The target was an acyl carrier protein from Cellulomonas, or possibly one domain of it. Its site combined helix and loop: a stretch bearing tyrosine, arginine and a pair of aspartates, and a nearby loop built around a glycine and a tryptophan.

This was the target sequence: MTAQDVTRHGPGTGPEEIRAVVLRYLARYVDDVAVLDRERLISDGWLDSLAAIGLVAHLERSFGLEVGDEDLELTNFDSLDAVTALVVRKLAG

The binder was a nanobody of 114 residues, which began as: QVQLVESGGGLVQAEGSLRLSCLVSGDTISSHVMGWYRQAPGKQREFVARINLKGKTDYADSVRGRFTISKDNSKKTLYLQMGSLQPEDTAVYYCRLNSGDLYWGQGTQVTVSS

Predicted starting complex, target first:
């Protein structure tokens, strides 16, 4: 394991903190953490497109970021991990 | 305004059956995860069953195999068929609709006597 394998984030904005924020929002739509950890959110029938639009707005408000048209792909929103990774990428840069 | 009204509760003997209904007004149900929860006296509200937008179901271990959740989108109604009822199933049963806002019904009492 090299030092380059660890992504450094500022206090309160690390991947685990970002995941927790996303998880708390998604819990309004799905009340089971195991579902949110393992299921495809849109593809497996846990969110519709209106809920996904609300998620985008929530991420923009919570993290002070802008989700552009090029980010609006299913693969970015179809799992808790994917949404978290999108936010990490947008904050880095 | 979204409203959820449960019905079908009552007093039933052990090993008996009941069917609960939850009628939703003010929204459709096809686009929302819906579920049943219950609360026995002195206990926290607990998950019973849920059904997602594509009809996938999940159940608490304590009711799996005995209870069946279903819905009728055209009638805006969620159902819970409860079989092999036991005294520990005694509770107020609540319908929930997940839409980004939290919606609960007022609950319906189920009492199972021995």
């Amino acid at each position: 394991m090299t030092a380059q394998d660890v992504t450094r984030h500022g206090p309160g904005t690390g991947p685990e903190e970002i995941r927790a924020v996303v998880l708390r929002y998604l819990a309004r739509y799905v009340d089971d953490v195991a579902v949110l950890d393992r299921e495809r959110l849109i593809s497996d029938g846990w969110l519709d497109s209106l809920a996904a639009i609300g998620l985008v707005a929530h991420l923009e408000r919570s993290f002070g970021l802008e989700v552009g048209d090029e980010d609006l792909e299913l693969t970015n929103f179809d799992s808790l991990d994917a949404v978290t990774a999108l936010v990490v990428r947008k904050l880095a840069g | 305004q979204v409203q959820l009204v449960e019905s079908g509760g009552g007093l039933v003997q052990a090993e008996g059956s009941l069917r609960l209904s939850c009628l939703v007004s003010g929204d459709t149900i096809s686009s929302h995860v819906m579920g049943w929860y219950r609360q026995a006296p002195g206990k926290q509200r607990e998950f019973v069953a849920r059904i997602n937008l594509k009809g996938k179901t999940d159940y608490a271990d304590s009711v799996r195999g005995r209870f069946t959740i279903s819905k009728d989108n055209s009638k805006k109604t969620l159902y819970l068929q409860m079989g092999s009822l036991q005294p520990e199933d005694t509770a107020v049963y609540y319908c929930r609709l997940n839409s980004g806002d939290l919606y609960w019904g007022q609950g319906t009492q189920v009492t199972v006597s021995s």

Numbering runs sequentially along each chain, without an antibody scheme. Every structure and outcome here came from computer prediction, and none was measured.

In the starting model, the binder's CDR2 lay along the target's S43 to D48, while V33 of CDR1 rested on the target's W46. The binder's R50, K56 and R96 formed salt bridges with the target's acidic side chains, and N98 of CDR3 lay against the target's Y29. Each round changed the binder and was compared with the baseline, the best design up to that point.

The first round paired S31G in CDR1 with R50K in CDR2, and predicted affinity was far lower. The binder's S31 had only grazed the target's D48, but R50 had bridged to the target's D31 and D32 and rested on W46. The variant had no reliable pose. Lysine keeps the charge but lacks arginine's broad, flat end, which may have mattered, although the glycine could also have contributed.

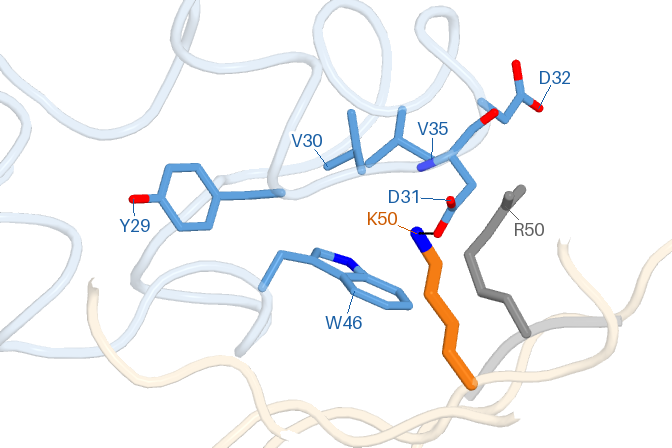
R50K is shown near the target's D31, D32 and W46, with the old side chain gray, the new one orange and target residues blue. Throughout, dashed lines are the polar contacts of just the one model drawn; the description keeps to bonds found in a majority of the models.

Round two changed the same positions, with S31T and R50Y, and was predicted to weaken binding severely. Again the model could not place the binder with confidence. Tyrosine offers a flat surface but no positive charge for the target's two aspartates. That was a plausible cause, though it could not be separated from the threonine's effect.

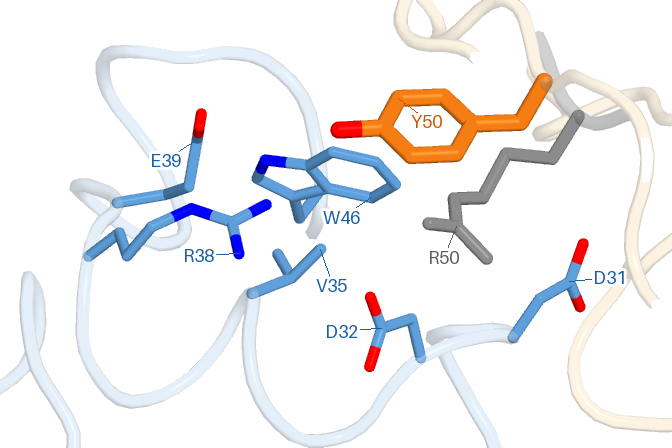
R50Y is shown with the target's D31, D32, V35 and W46.

K56R, in CDR2, was predicted to be tolerated, with no real gain. Arginine kept the lysine's salt bridge to the target's E39, so either positive side chain seemed to serve. Elsewhere, the binder's R96 settled against the target's D31 and the binder's D101 paired with the target's R28, without changing the verdict. The baseline kept its lysine.

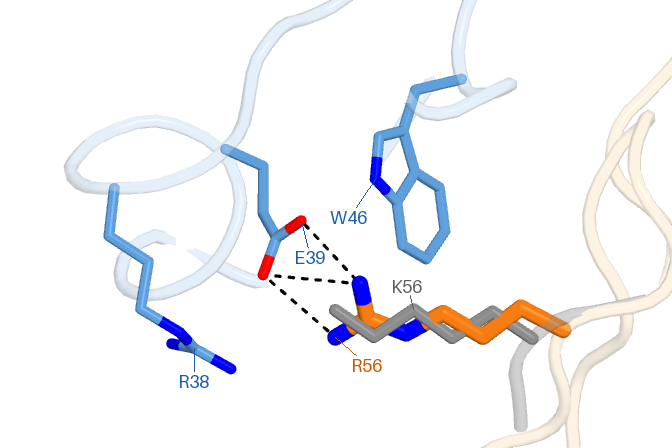
K56R is shown beside the target's R38, E39 and W46.

Round four tried N52F, also in CDR2, which was expected to hurt badly. The asparagine had hydrogen bonded to the backbone of the target's D44 while fitting against G45 and W46. With phenylalanine, no dependable pose emerged. Its ring cannot make that bond and was probably too bulky for a spot so close to the target's main chain.

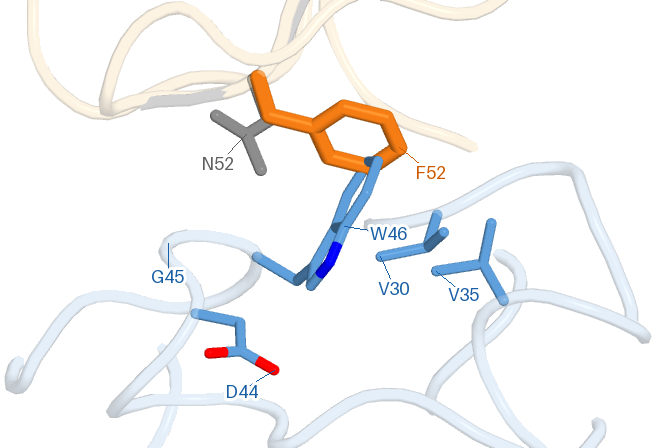
N52F, laid onto the earlier design's pose, is shown with the target's D44, G45 and W46.

Next came R50H alone, and predicted affinity was lower, with the binder's placement left uncertain. Histidine is shorter than arginine and mostly uncharged at neutral pH, so it would struggle to engage the target's D31 and D32. This round isolated position 50, showing that replacing its arginine could by itself cause a predicted loss.

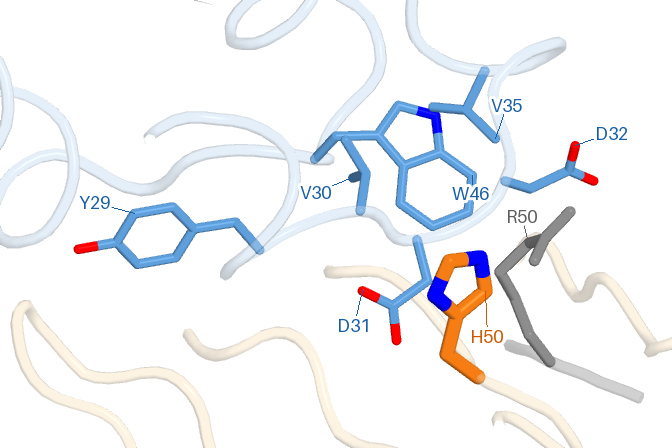
R50H is shown near the target's D31, D32 and W46.

In round six, L53S was predicted to diminish binding sharply. This CDR2 leucine had covered the target's G45, W46, L47 and D48, and its backbone had hydrogen bonded to that of G45. The serine variant gave no trustworthy pose. Serine could in principle make the same backbone bond, so the likelier loss was the nonpolar surface that leucine laid over the loop.

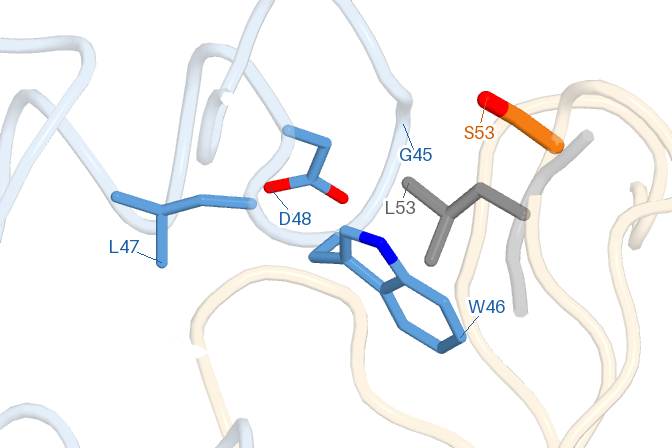
L53S is shown against the target's G45, W46, L47 and D48.

Round seven combined two CDR2 changes, K54R and D58G, and was predicted to be very damaging. The binder's K54 had bonded to the backbone of the target's S43 and leaned on G45, while D58 had sat near a like charge, the target's D32. Keeping a positive charge and removing a repulsion might sound harmless, yet the model found no convincing pose. The old contacts did not explain why, or which change was responsible.

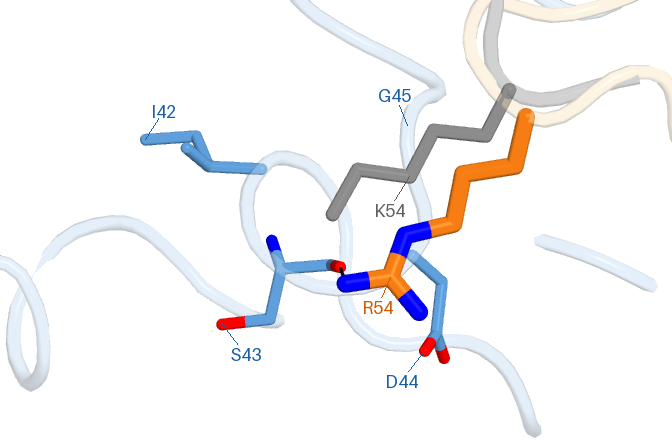
K54R is shown with the target's S43, D44 and G45.

Round eight brought G100E and L102T in CDR3, and the pair was predicted to strengthen binding. The glycine had only brushed the target's R28 and Y29, whereas glutamate lay against Y29. The leucine had made no consistent contact, and threonine now just reached R28. Added surface against the tyrosine may have helped, as may a polar residue near the arginine, but neither change was tested alone. Both entered the baseline.

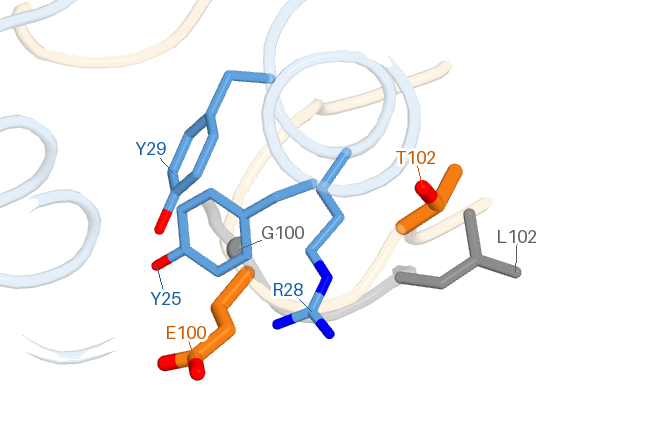
G100E and L102T are shown near the target's Y25, R28 and Y29.

With N52P and D58W in CDR2, predicted affinity fell far below this new baseline. The binder's N52 had been bonding to the backbone of the target's D44 and G45, and D58 still sat close to the target's D32. The variant could not be docked with confidence. Proline cannot donate hydrogen bonds and constrains a loop, while tryptophan adds considerable bulk, so either could have disturbed the fit.

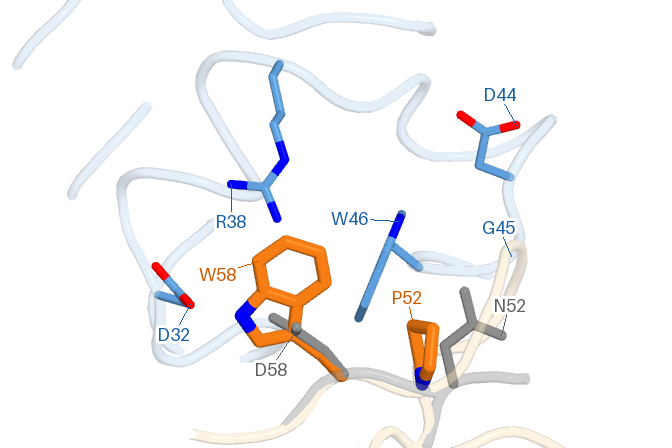
N52P and D58W, laid onto the earlier design's pose, are shown with the target's D32, D44, G45 and W46.

Round ten made the single CDR3 change S99G, which was expected to help. Serine had made only glancing contact with the target's R28 and Y29. Glycine formed a hydrogen bond from backbone to backbone with R28. Having no side chain, it probably let the loop bend or approach closely enough for the main chains to pair. It was carried forward.

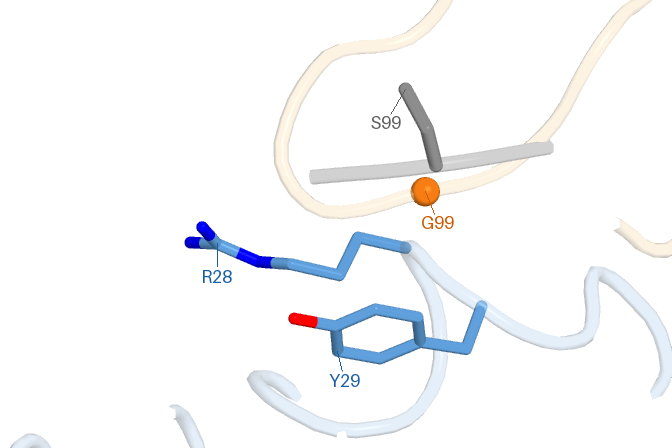
S99G is shown beside the target's R28 and Y29.

Its neighbour followed, with N98G, and this was predicted to boost binding. Asparagine had rested on the target's Y29 and bonded to its backbone, whereas glycine scarcely touched R28 or Y29. The gains appeared elsewhere: the binder's R96 now bonded to the backbone of the target's A27 and R28, and T102 to that of R28. Meanwhile, R50 and R96 both lost their salt bridges to the target's D31. The glycine seemed to let CDR3 settle differently against the helix, a trade that looking at one residue's contacts would have missed. G98 joined the baseline.

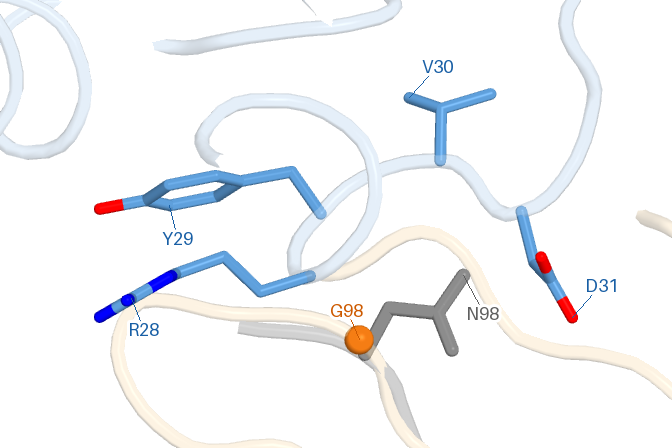
N98G is shown with the target's R28, Y29, V30 and D31.

Round twelve tested D58E in CDR2, and predicted affinity was essentially unchanged. By then the aspartate only skimmed the target's V35 and W46, and glutamate did likewise with R38 and W46. No salt bridge to R38 appeared. This position seemed peripheral enough to accept a slightly longer acid, and the baseline retained D58.

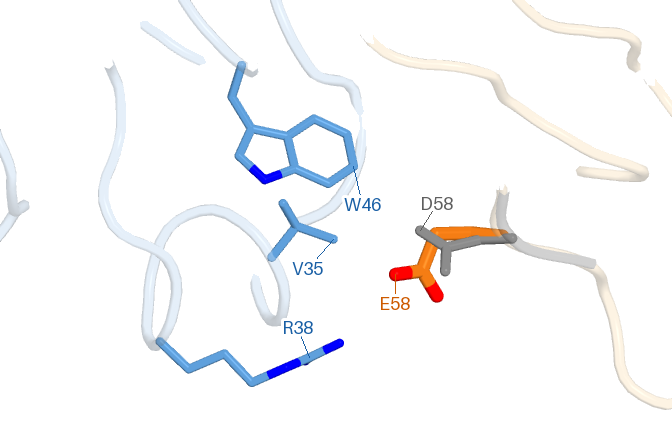
D58E is shown near the target's V35, R38 and W46.

G99R, in CDR3, was predicted to weaken binding. The backbone bond to the target's R28 disappeared, and the new arginine made only faint contact with R28 and Y29, much as serine had. The binder's L53 gained contact with the target's W46, and E100 gained a backbone bond to Y29, but these did not compensate. Since both serine and arginine missed the R28 bond, glycine's compactness or flexibility seemed to be the key. G99 stayed.

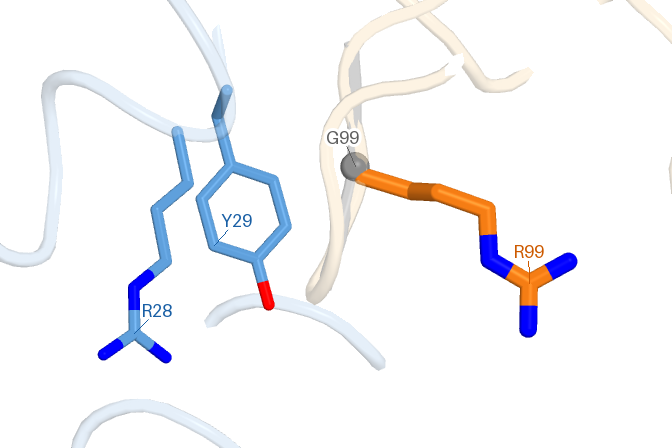
G99R is shown beside the target's R28 and Y29.

Round fourteen placed N52K in CDR2, and it was expected to hurt a great deal. Lysine kept the bond to the target's D44 backbone, still lay against G45 and W46, and even added a salt bridge to E39. However, the bond to G45 was gone, the binder's K54 lost its bond to the target's S43, and R50 swung from the target's D32 to D31, which the framework's Y37 now also pressed against. The longer side chain apparently unsettled its neighbours. Like the phenylalanine result, this suggested a need for a compact polar residue.

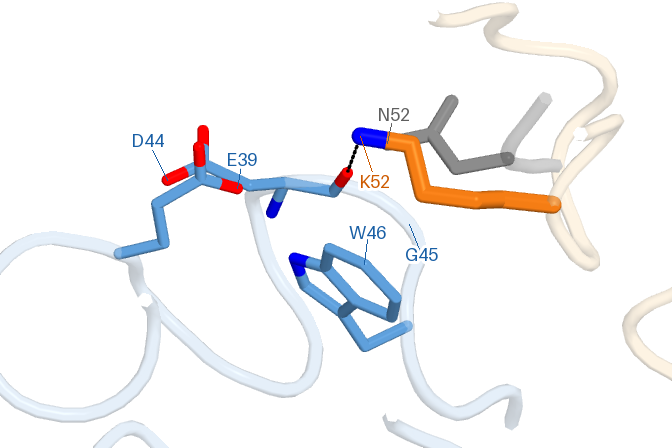
N52K is shown with the target's E39, D44, G45 and W46.

For R96L in CDR3, predicted affinity was much lower. Arginine had bonded to the backbone of the target's A27 and R28 and rested on D31. Leucine, with no side-chain donors, hardly reached D31. The binder's E100 also lost its backbone bond to R28, while R50 again left the target's D32 for D31 and Y37 closed in on D31. R96 thus appeared to anchor CDR3 on the helix, even without its original salt bridge.

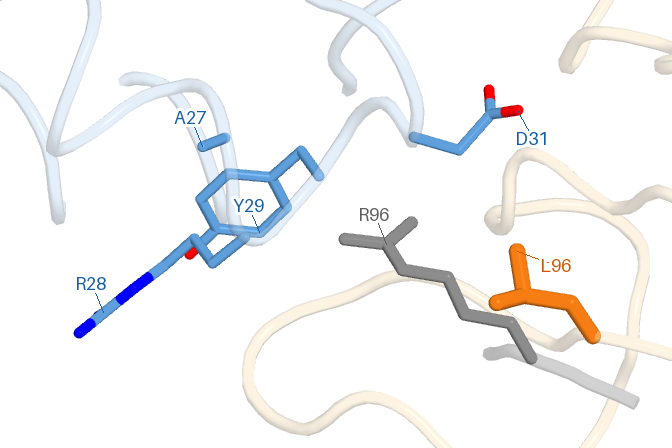
R96L is shown near the target's A27, R28, Y29 and D31.

Round sixteen joined S31Y in CDR1 with G99E in CDR3, a combination predicted to be severely damaging. The serine had been at the fringe of the target's D48, and the glycine had held the backbone bond to R28. No credible pose remained. Losing the glycine fitted the earlier pattern at position 99, but a large tyrosine near the target's loop might have added to the harm.

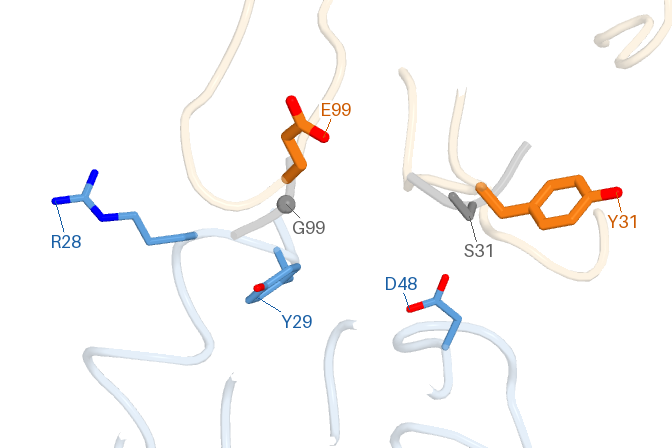
G99E and S31Y are shown with the target's R28, Y29 and D48.

L53M and K54Q, side by side in CDR2, were predicted to diminish binding. Methionine preserved the backbone bond to the target's G45 and the contacts with L47 and D48, and also reached W46. Glutamine preserved the bond to the target's S43 and the contacts with D44 and G45. The visible loss was the bond from the binder's N52 to the G45 backbone. A more flexible side chain at 53, or less positive charge near an acidic surface, might have mattered, but such similar contacts offered little explanation. The baseline stood.

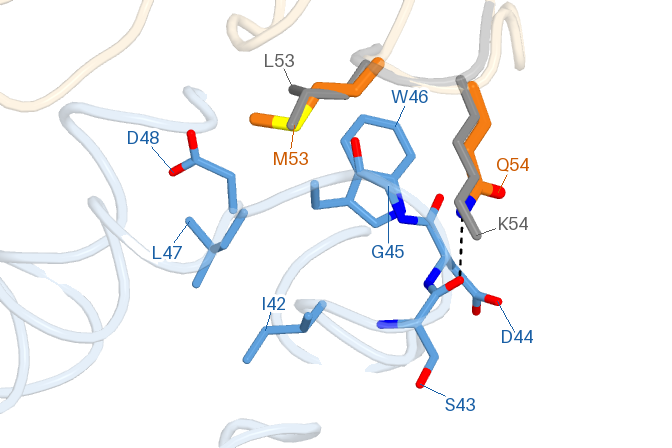
L53M and K54Q are shown along the target's loop from S43 to D48.

The best design overall was the one from round eleven, carrying N98G, S99G, G100E and L102T, all in CDR3. Its predicted affinity was far higher than that of the starting nanobody, and its interface was modelled with confidence.

Its sequence was: QVQLVESGGGLVQAEGSLRLSCLVSGDTISSHVMGWYRQAPGKQREFVARINLKGKTDYADSVRGRFTISKDNSKKTLYLQMGSLQPEDTAVYYCRLGGEDTYWGQGTQVTVSS

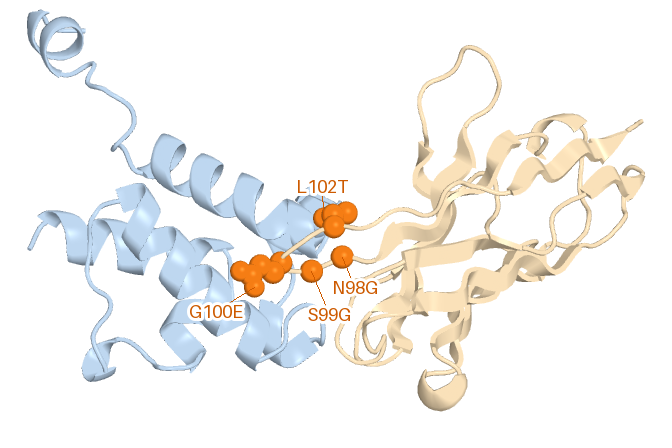
The whole final complex is shown with the target pale blue, the binder pale orange and the side chains that differ from the start as orange spheres.

For this target, the predictions favored a binder that gripped exposed backbone in two places. At the target's S43 to D48, they favored a compact hydrogen-bonding asparagine at binder position 52 and a nonpolar leucine at 53, with K54 and V33 retained alongside. Around that loop, they favored arginine at 50 for the target's D32 and W46, and either lysine or arginine at 56 for E39. At the target's A27 to Y29, they favored arginine at 96 to donate hydrogen bonds, glycines at 98 and 99, apparently to let CDR3 nestle in, and E100 and T102 as a pair.

The changes to avoid, by these predictions, were long or bulky residues at 52, a small polar residue at 53, loss of either arginine at 50 or 96, and a side chain at 99. A new salt bridge was no guarantee of progress, and the favored designs were those that kept or extended the hydrogen bonds to the target's backbone.